User: The target is an ankyrin repeat domain-containing protein from Flavobacteriaceae: MSKLKEFTEAYDSLFKLVASHDTSPDDEPWFFEEVNKLIIKHGNEVAIKFAQNEKWPEYTFELLVKSGLREIPKETLLSYLQTDNEDNMYCTAFALAACGYQEGFDILKAFANQSHPLSKNTHPIADILPDLEYIQDDRTKEIKDLCEEYL

The starting design is a 65-residue minibinder: RFLHYLTAQLVSFINRRIIAMEVKDEEIIKLFEELEKLAEKVMKDEKYREEFKKLAEEIERRLDQ

Folding the sequences together gives this model.
């Protein structure tokens, strides 16, 4: 059985425990912790291939970086910026920033001050500010300030 | 935003089941196509979440037969 198939089956088993019927706010930290264990066990390249095979890779990359994935080639993530979809742009920018790439921080800043053409429905305080806690990088300080100044 | 992840992941999960089981039932495939469209609506407006959950449950019920 391939490493990708093993990862996918384990991920689906975890996902089934949190799926749709009864989502709780407490399920999110637990799920990210368990996915982190899968990333460590199977390796970064397997996790990246898993995300690339998803119907919406951008959402999965955001989930994986929130689960601790960091070593993603910049070019892999940059390809997903060719979109007119707000969530795809945000998810990709978040993953880029979490991996330390300046392009991600530039886009998140434009979302935080609402200057990005796709940022209309992404709220700086409700949506962006909590997500910045997943990024260990000094470049988040200006973005946090912009989010907190939004009215 | 966790709900958007769950919505996207549930669609992917069901798709992987359909492929793995080599499902050829045209009604299940049509229902899955409707699920994909409904997922995009849920990501824009949470009022569609209950309808999405019911459709996903119906597809899974048929897959379990």
């Amino acid at each position: 059985m391939s490493k990708l198939k093993e990862f996918t089956e384990a991920y689906d088993s975890l996902f089934k425990l949190v799926a749709s019927h009864d989502t709780s706010p407490d399920d999110e930290p637990w799920f990210f912790e368990e996915v982190n264990k899968l990333i460590i066990k199977h390796g970064n390249e397997v996790a990246i291939k898993f995300a690339q095979n998803e119907k919406w890779p951008e959402y999965t990359f955001e989930l994986l970086v929130k689960s601790g994935l960091r070593e993603i080639p910049k070019e892999t993530l940059l390809s997903y910026l060719q979109t007119d979809n707000e969530d795809n742009m945000y998810c990709t920018a978040f993953a880029l920033a979490a991996c330390g790439y300046q392009e991600g921080f530039d886009i998140l800043k434009a979302f935080a001050n609402q200057s990005h053409p796709l940022s209309k429905n992404t709220h700086p305080i409700a949506d962006i500010l909590p997500d910045l806690e997943y990024i260990q990088d000094d470049r988040t300080k200006e973005i946090k300030d912009l989010c907190e100044e939004y009215l | 935003r966790f709900l958007h992840y769950l919505t996207a992941q549930l669609v992917s999960f069901i798709n992987r089941r359909i492929i793995a089981m080599e499902v050829k039932d045209e009604e299940i495939i049509k229902l899955f196509e409707e699920l994909e469209k409904l997922a995009e609506k849920v990501m824009k407006d949470e009022k569609y979440r209950e309808e999405f959950k019911k459709l996903a449950e119906e597809i899974e019920r048929r897959l379990d037969q």

Where do they meet?

Expert: The binder's first helix lies across target Y11, F15, F31, F32, W56 and Y59, with acidic target residues near both ends. Its second helix reaches target K55 and Y59. All structures and binding effects here are computed predictions, not experimental findings.

User: Take that design as the template. Is it true that mutating Q to K at position 9 and R to K at position 16 leaves binding unaffected?

Expert: No, predicted binding drops. In the first helix, Q9 hydrogen-bonds to target Y11, E54 and T60, while R16 forms salt bridges with target D12 and E54. The variant has no reliable placement. Burying lysine beside aromatic rings may be costly, but neither mutation is isolated.

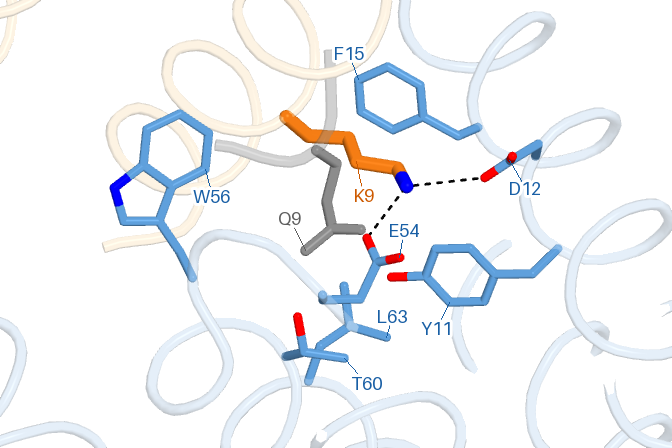
Q to K at position 9, old side chain gray and new orange, with target residues including Y11, F15 and E54 in blue. Each close-up shows one of several predicted models, with close polar atoms joined by dashes; the text goes by what most predictions agree on, which may be fewer bonds.

User: Tell me whether S to Y at position 12 with M to H at position 43 binds better or worse.

Expert: Far worse, by prediction, with no dependable pose. Binder S12 only grazes target E54 and K55, and M43, in the second helix, rests on target Y59. Tyrosine may crowd the interface, or histidine may suit that ring poorly.

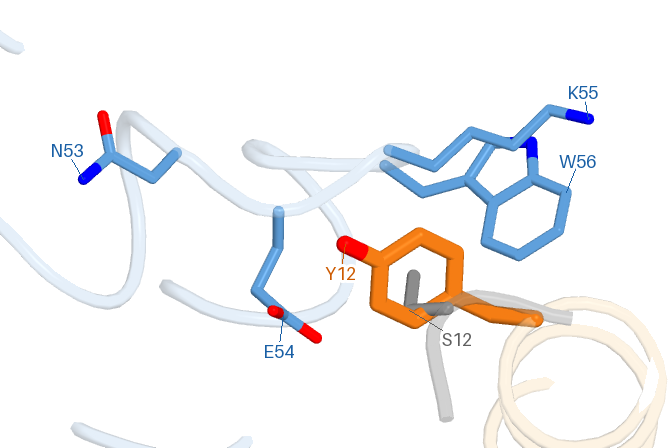
S to Y at position 12, with target E54, K55 and W56.

User: Should F to L at position 2 keep, gain or lose binding?

Expert: It is likely to keep it. Binder F2 nestles among target T23, D27, E28, F31 and F32, whereas leucine merely brushes target S24. The contacts do not explain why this costs so little. The template stays.

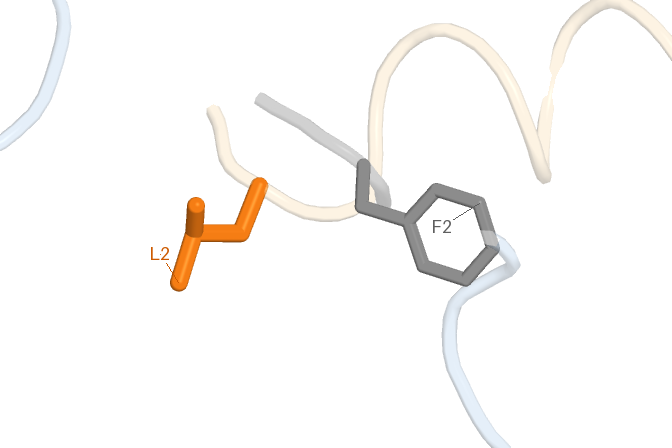
F to L at position 2, with the old binder laid onto the new pose.

User: Is binding unaffected by R to D at position 1 with M to W at position 43?

Expert: Yes, essentially, in the prediction. The binder's first residue gives up salt bridges to target E62, D87 and D131, and W43 hardly reaches target Y59. Those bridges seem dispensable here, and the template stands.

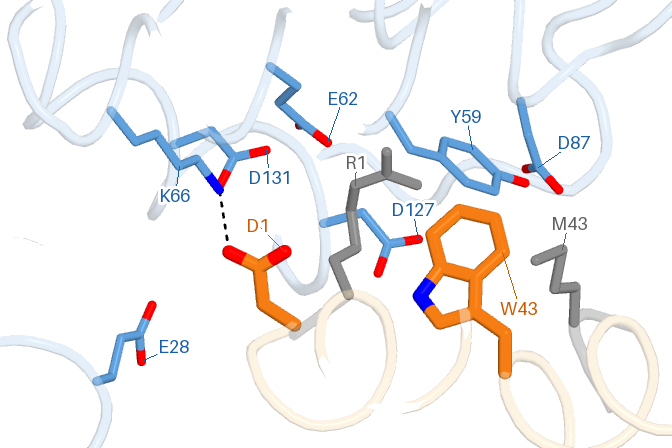
R to D at position 1 and M to W at position 43, with target Y59, E62, D87 and D131.

User: Does F to W at position 2 bind better or worse than the template?

Expert: Better, as modelled. Tryptophan retains target D27, E28, F31 and F32 and exchanges T23 for V18. Its larger ring probably fills this partly nonpolar patch more fully. This becomes the template.

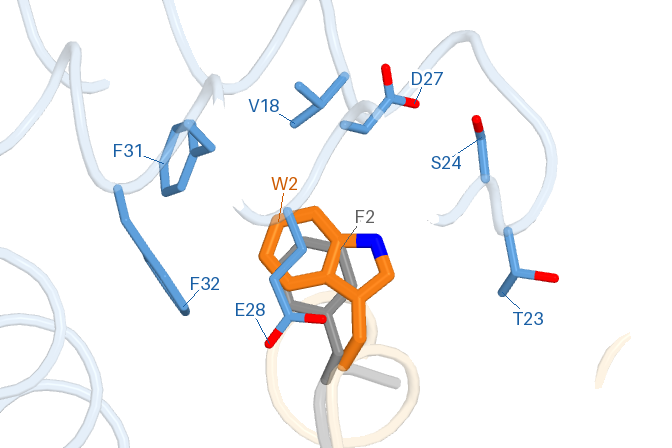
F to W at position 2, with target V18, D27, E28, F31 and F32.

User: Is E to P at position 36 expected to keep, gain or lose binding?

Expert: It is expected to keep it. This second-helix residue loses its salt bridge to target K55, but proline touches both K55 and W56, which may compensate. It is not carried forward.

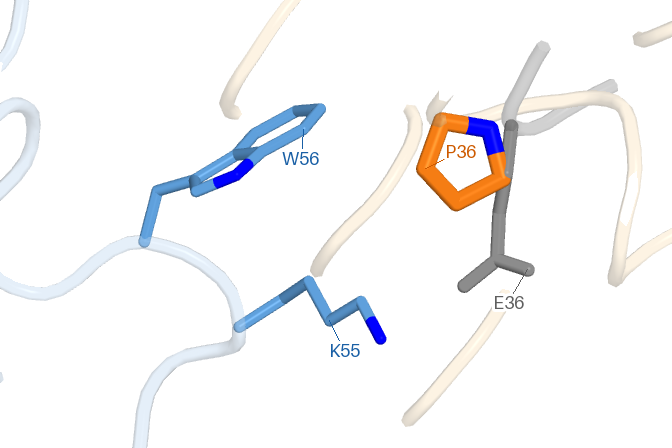
E to P at position 36, with target K55 and W56.

User: Would L to F at position 10 with R to I at position 16 leave binding unchanged?

Expert: No, predicted binding falls sharply, and the pose becomes uncertain. Binder L10 lies against target F15, while R16 touches target T8 and F50 and pairs with D12 and E54. Isoleucine cannot pair with those acids, a plausible cause, though phenylalanine may contribute.

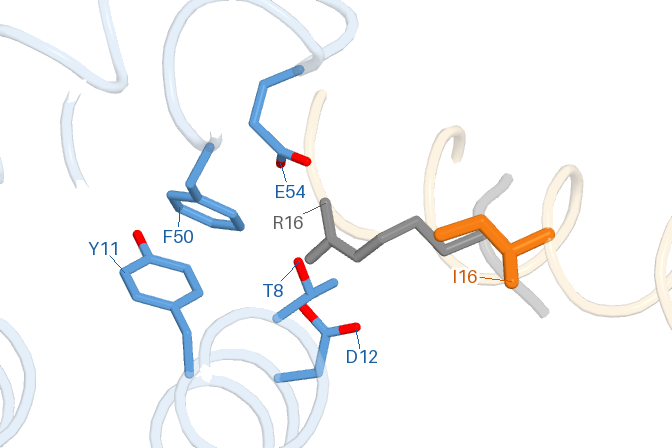
R to I at position 16, with target T8, D12, F50 and E54.

User: Is L to W at position 10 with M to F at position 43 better or worse?

Expert: Better, by prediction. Binder W10 extends beyond target F15 to A19 and S20. F43 keeps methionine's partners, target W56 and Y59, and binder E40 gains a hydrogen bond to W56. Broader aromatic packing may help at either site. Both mutations enter the template.

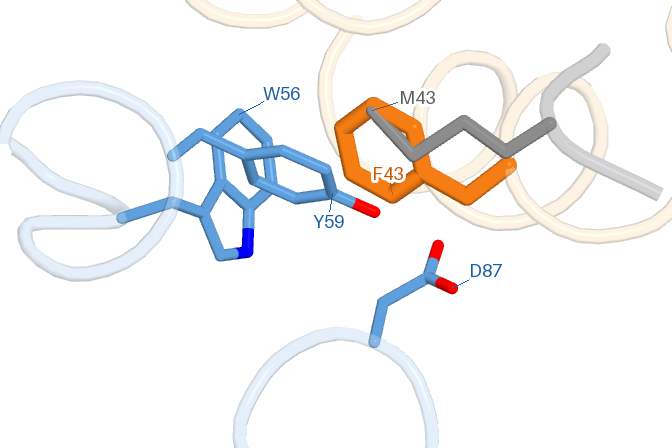
M to F at position 43, with target W56, Y59 and D87.

User: Does Q to L at position 9 with S to G at position 12 keep, gain or lose binding?

Expert: It is likely to gain. Leucine forfeits hydrogen bonds to target Y11 and T60 but adds F31 to its packing against Y11 and F15, suggesting that this pocket prefers hydrocarbon. Glycine drops serine's faint contacts. Their effects are not separated, and both are carried forward.

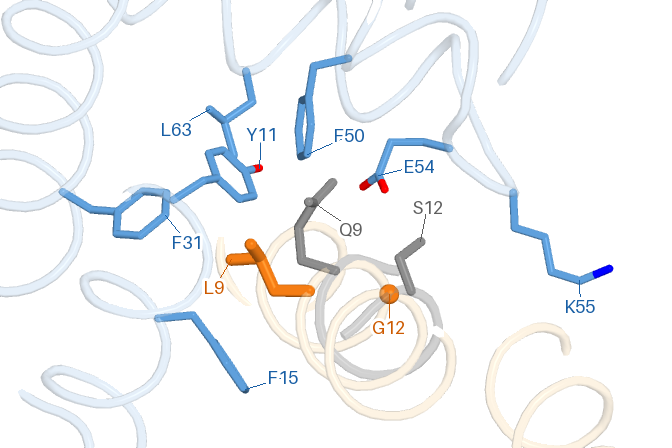
Q to L at position 9 and S to G at position 12, with target Y11, F15, F31 and E54.

User: Is it true that F to N at position 13 makes no difference?

Expert: No, computed binding drops. Both side chains reach from the first helix to target D12 and F15, but small, polar asparagine presumably covers them less well.

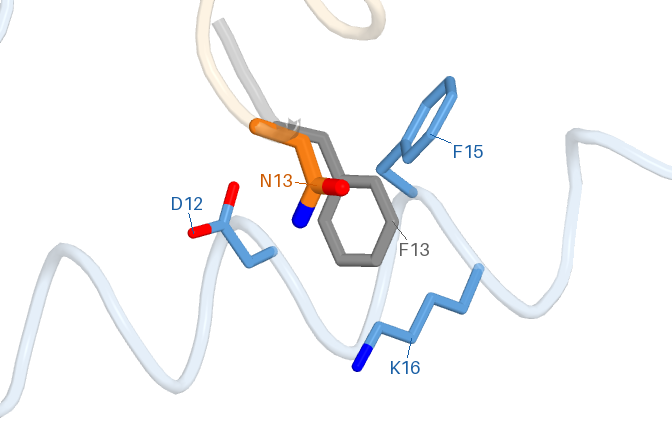
F to N at position 13, with target D12, F15 and K16.

User: Tell me whether H to K at position 4 with K to E at position 24 helps or hurts.

Expert: It hurts predicted binding. Binder H4 skims target Y59 and D87, while lysine presses against both and forms a salt bridge with D87. Position 24, in a binder loop, has no lasting target contact either way. The contacts leave the loss unexplained.

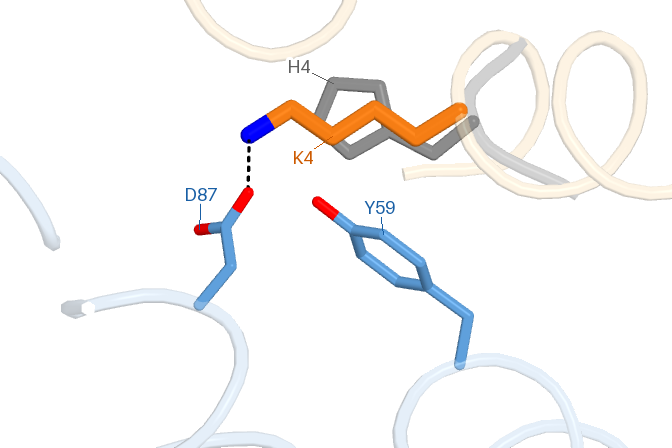
H to K at position 4, with target Y59 and D87.

User: What is expected of W to Y at position 10 with F to M at position 43?

Expert: A large loss of binding is likely. Y10 still meets target F15, and M43 target W56 and Y59, but binder E40 loses its hold on W56. The smaller side chains may pack less fully, with either or both responsible.

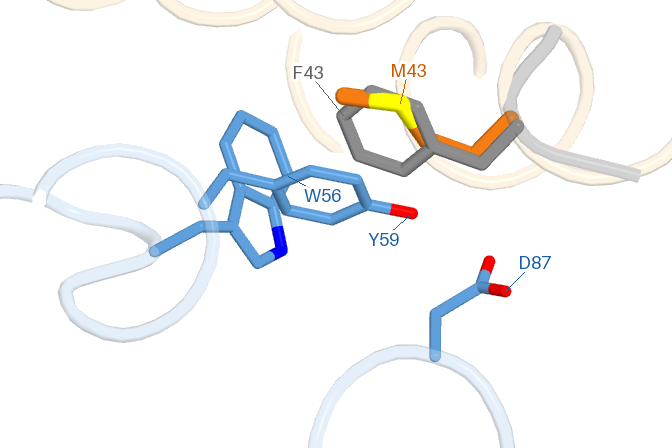
F to M at position 43, with target W56, Y59 and D87.

User: Does F to Y at position 13 with I to E at position 19 leave binding as it is?

Expert: No, predicted binding rises. Tyrosine keeps target D12 and F15 and adds K16, which also gains a salt bridge from binder E60. A ring with a polar tip may suit this charged edge. Position 19 makes no steady target contact before or after, yet could contribute. Both join the template.

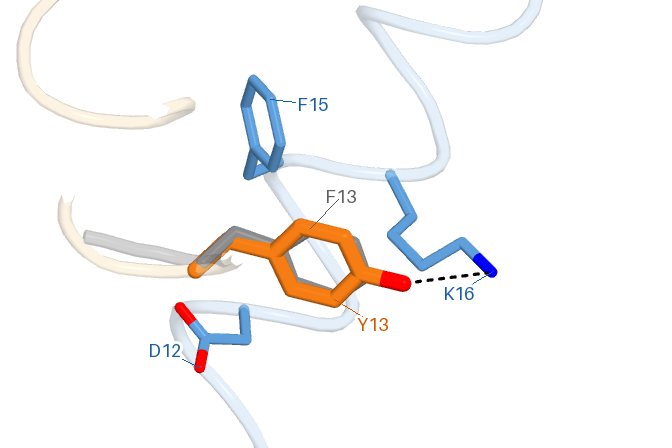
F to Y at position 13, with target D12, F15 and K16.

User: Is binding better or worse with R to I at position 1 and Y to R at position 5?

Expert: Far worse, as modelled. I1 loses the bridges to target E62 and D87. R5 pairs with target D26, E62 and D131, but abandons tyrosine's packing against target F32 and L63 and puts positive charge beside K66, previously a hydrogen-bond partner. Binder W2 also shifts off its patch. These losses apparently outweigh the new bridges.

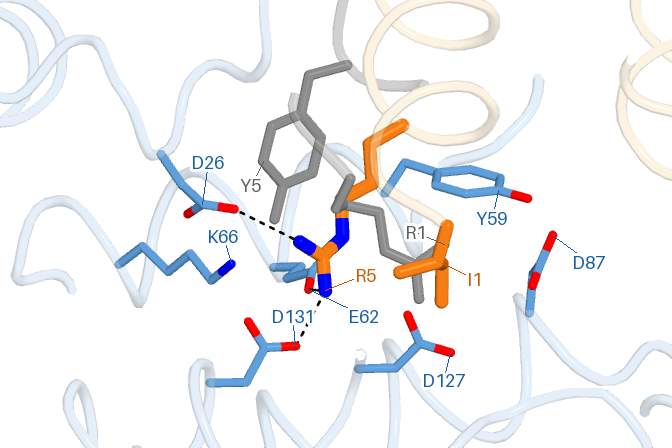
R to I at position 1 and Y to R at position 5, with target D26, E62, K66 and D87.

User: Should L to V at position 9 keep, gain or lose binding?

Expert: It is likely to lose a great deal. Valine still touches target Y11 and F15 but falls short of F31, and binder E60 loses its bridge. Leucine's reach probably matters, and valine is also less suited to helices.

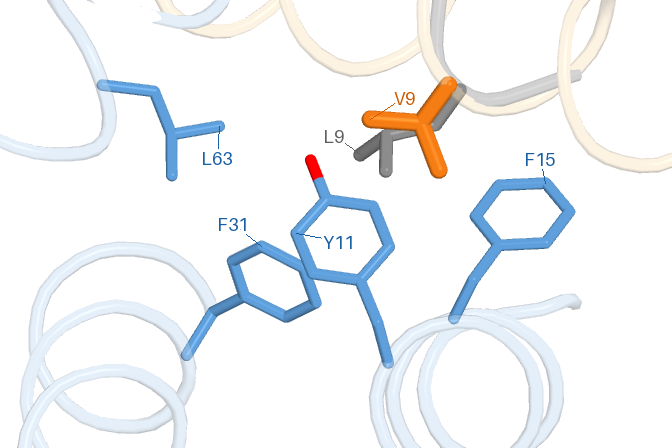
L to V at position 9, with target Y11, F15, F31 and L63.

User: Is binding unaffected by Y to M at position 5 with F to W at position 43?

Expert: No, it is predicted to drop steeply. Methionine preserves packing against target F32, E62 and L63 but loses the hydrogen bonds to E62 and K66. W43 retains target W56 and Y59, while binder R1 loses its bridge to target D87. The missing hydroxyl or tryptophan's bulk could be responsible.

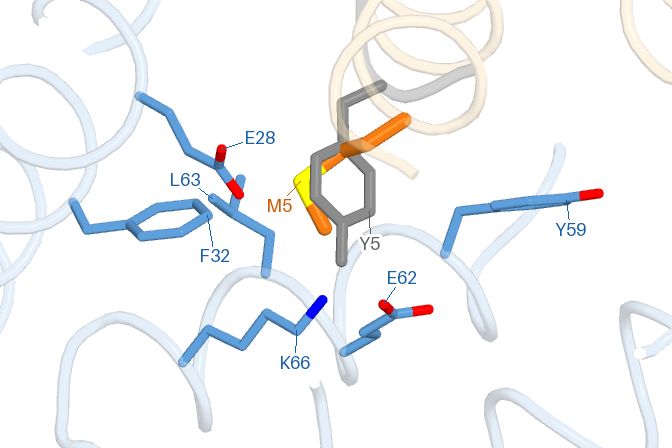
Y to M at position 5, with target F32, E62, L63 and K66.

User: Does L to V at position 9 with R to K at position 16 fare better or worse?

Expert: Far worse in the prediction. Valine again misses target F31. Lysine keeps the bridges to target D12 and E54 but loses F50. Valine alone already does great harm, so lysine's own cost is unclear.

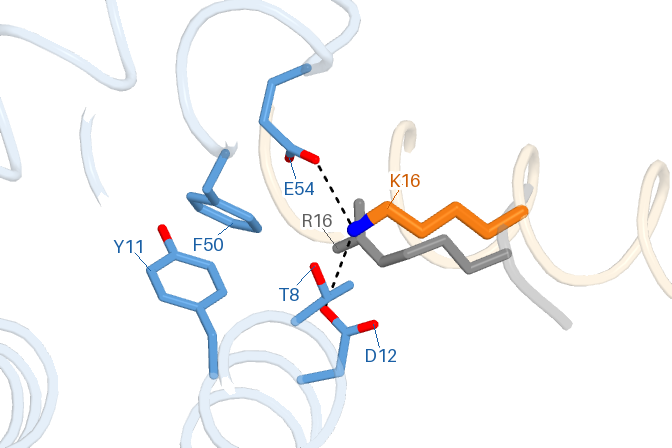
R to K at position 16, with target T8, D12, F50 and E54.

User: Would E to I at position 36 keep, gain or lose binding?

Expert: It is likely to keep it. Isoleucine stays against target K55 without the salt bridge, again suggesting that this charge pair adds little. The template is unchanged.

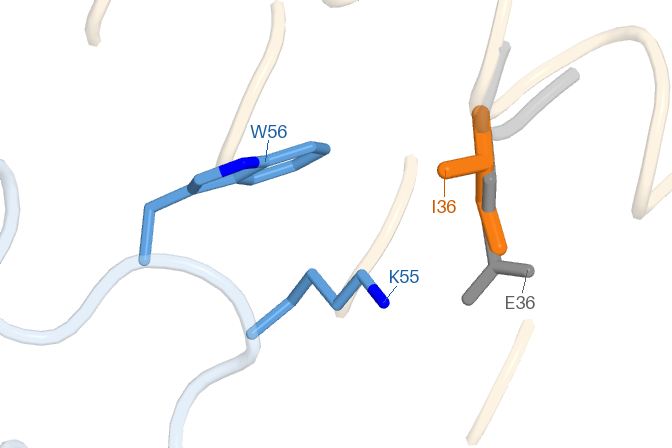
E to I at position 36, with target K55 and W56.

User: Is it true that R to L at position 1 with L to M at position 6 has no effect?

Expert: No, computed binding falls greatly. L1 surrenders the bridges to target E62 and D87, while M6 spreads beyond target F15 to V18 and T23. Since an earlier variant tolerates losing R1, those bridges may not be the whole explanation.

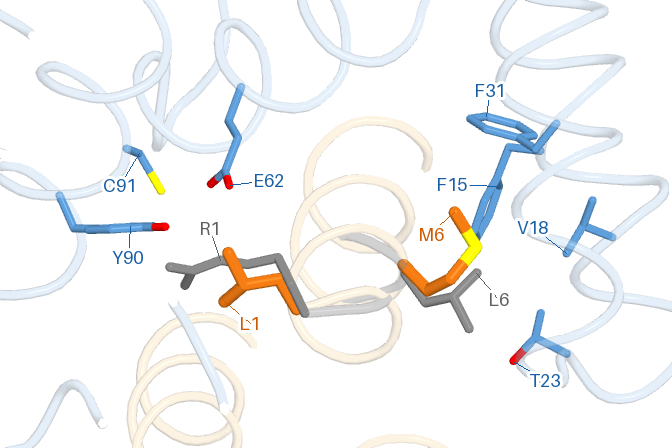
R to L at position 1 and L to M at position 6, with target F15, V18, T23 and E62.

User: Which design is best overall?

Expert: The template carrying W2, L9, W10, G12, Y13, E19 and F43, which has a confidently modelled interface and is predicted to bind far better than the start: RWLHYLTALWVGYINRRIEAMEVKDEEIIKLFEELEKLAEKVFKDEKYREEFKKLAEEIERRLDQ

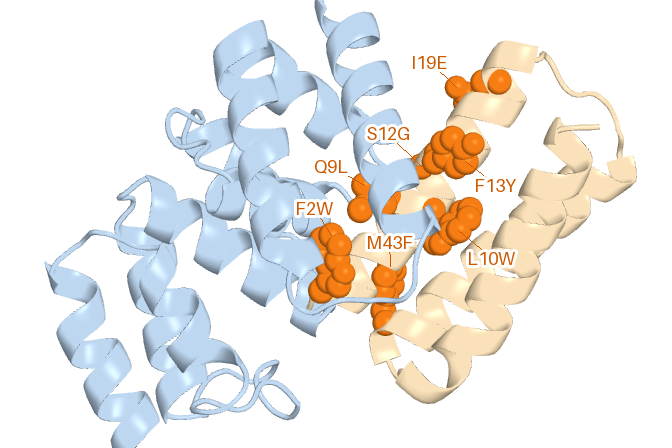
The final complex, target pale blue and binder pale orange, with side chains that differ from the start as orange spheres.

User: What does this target want from a binder?

Expert: The predictions favor a helix that covers its aromatic surface: tryptophan at position 2 against target F31, leucine at 9 reaching target Y11, F15 and F31, and a ring at 13 over target D12 and F15. They favor binder W10 and F43 as a pair, on target F15 and on W56 and Y59 respectively.

Less directly, they support keeping Y5 for hydrogen bonds to target E62 and K66, R16 for target D12 and E54, and a small residue at 12. Position 36 is tolerant, and the evidence on position 1 is mixed. They argue against valine at 9, asparagine at 13 and, tentatively, positive charge at 5 or 9. Extra salt bridges alone do not ensure better predicted binding.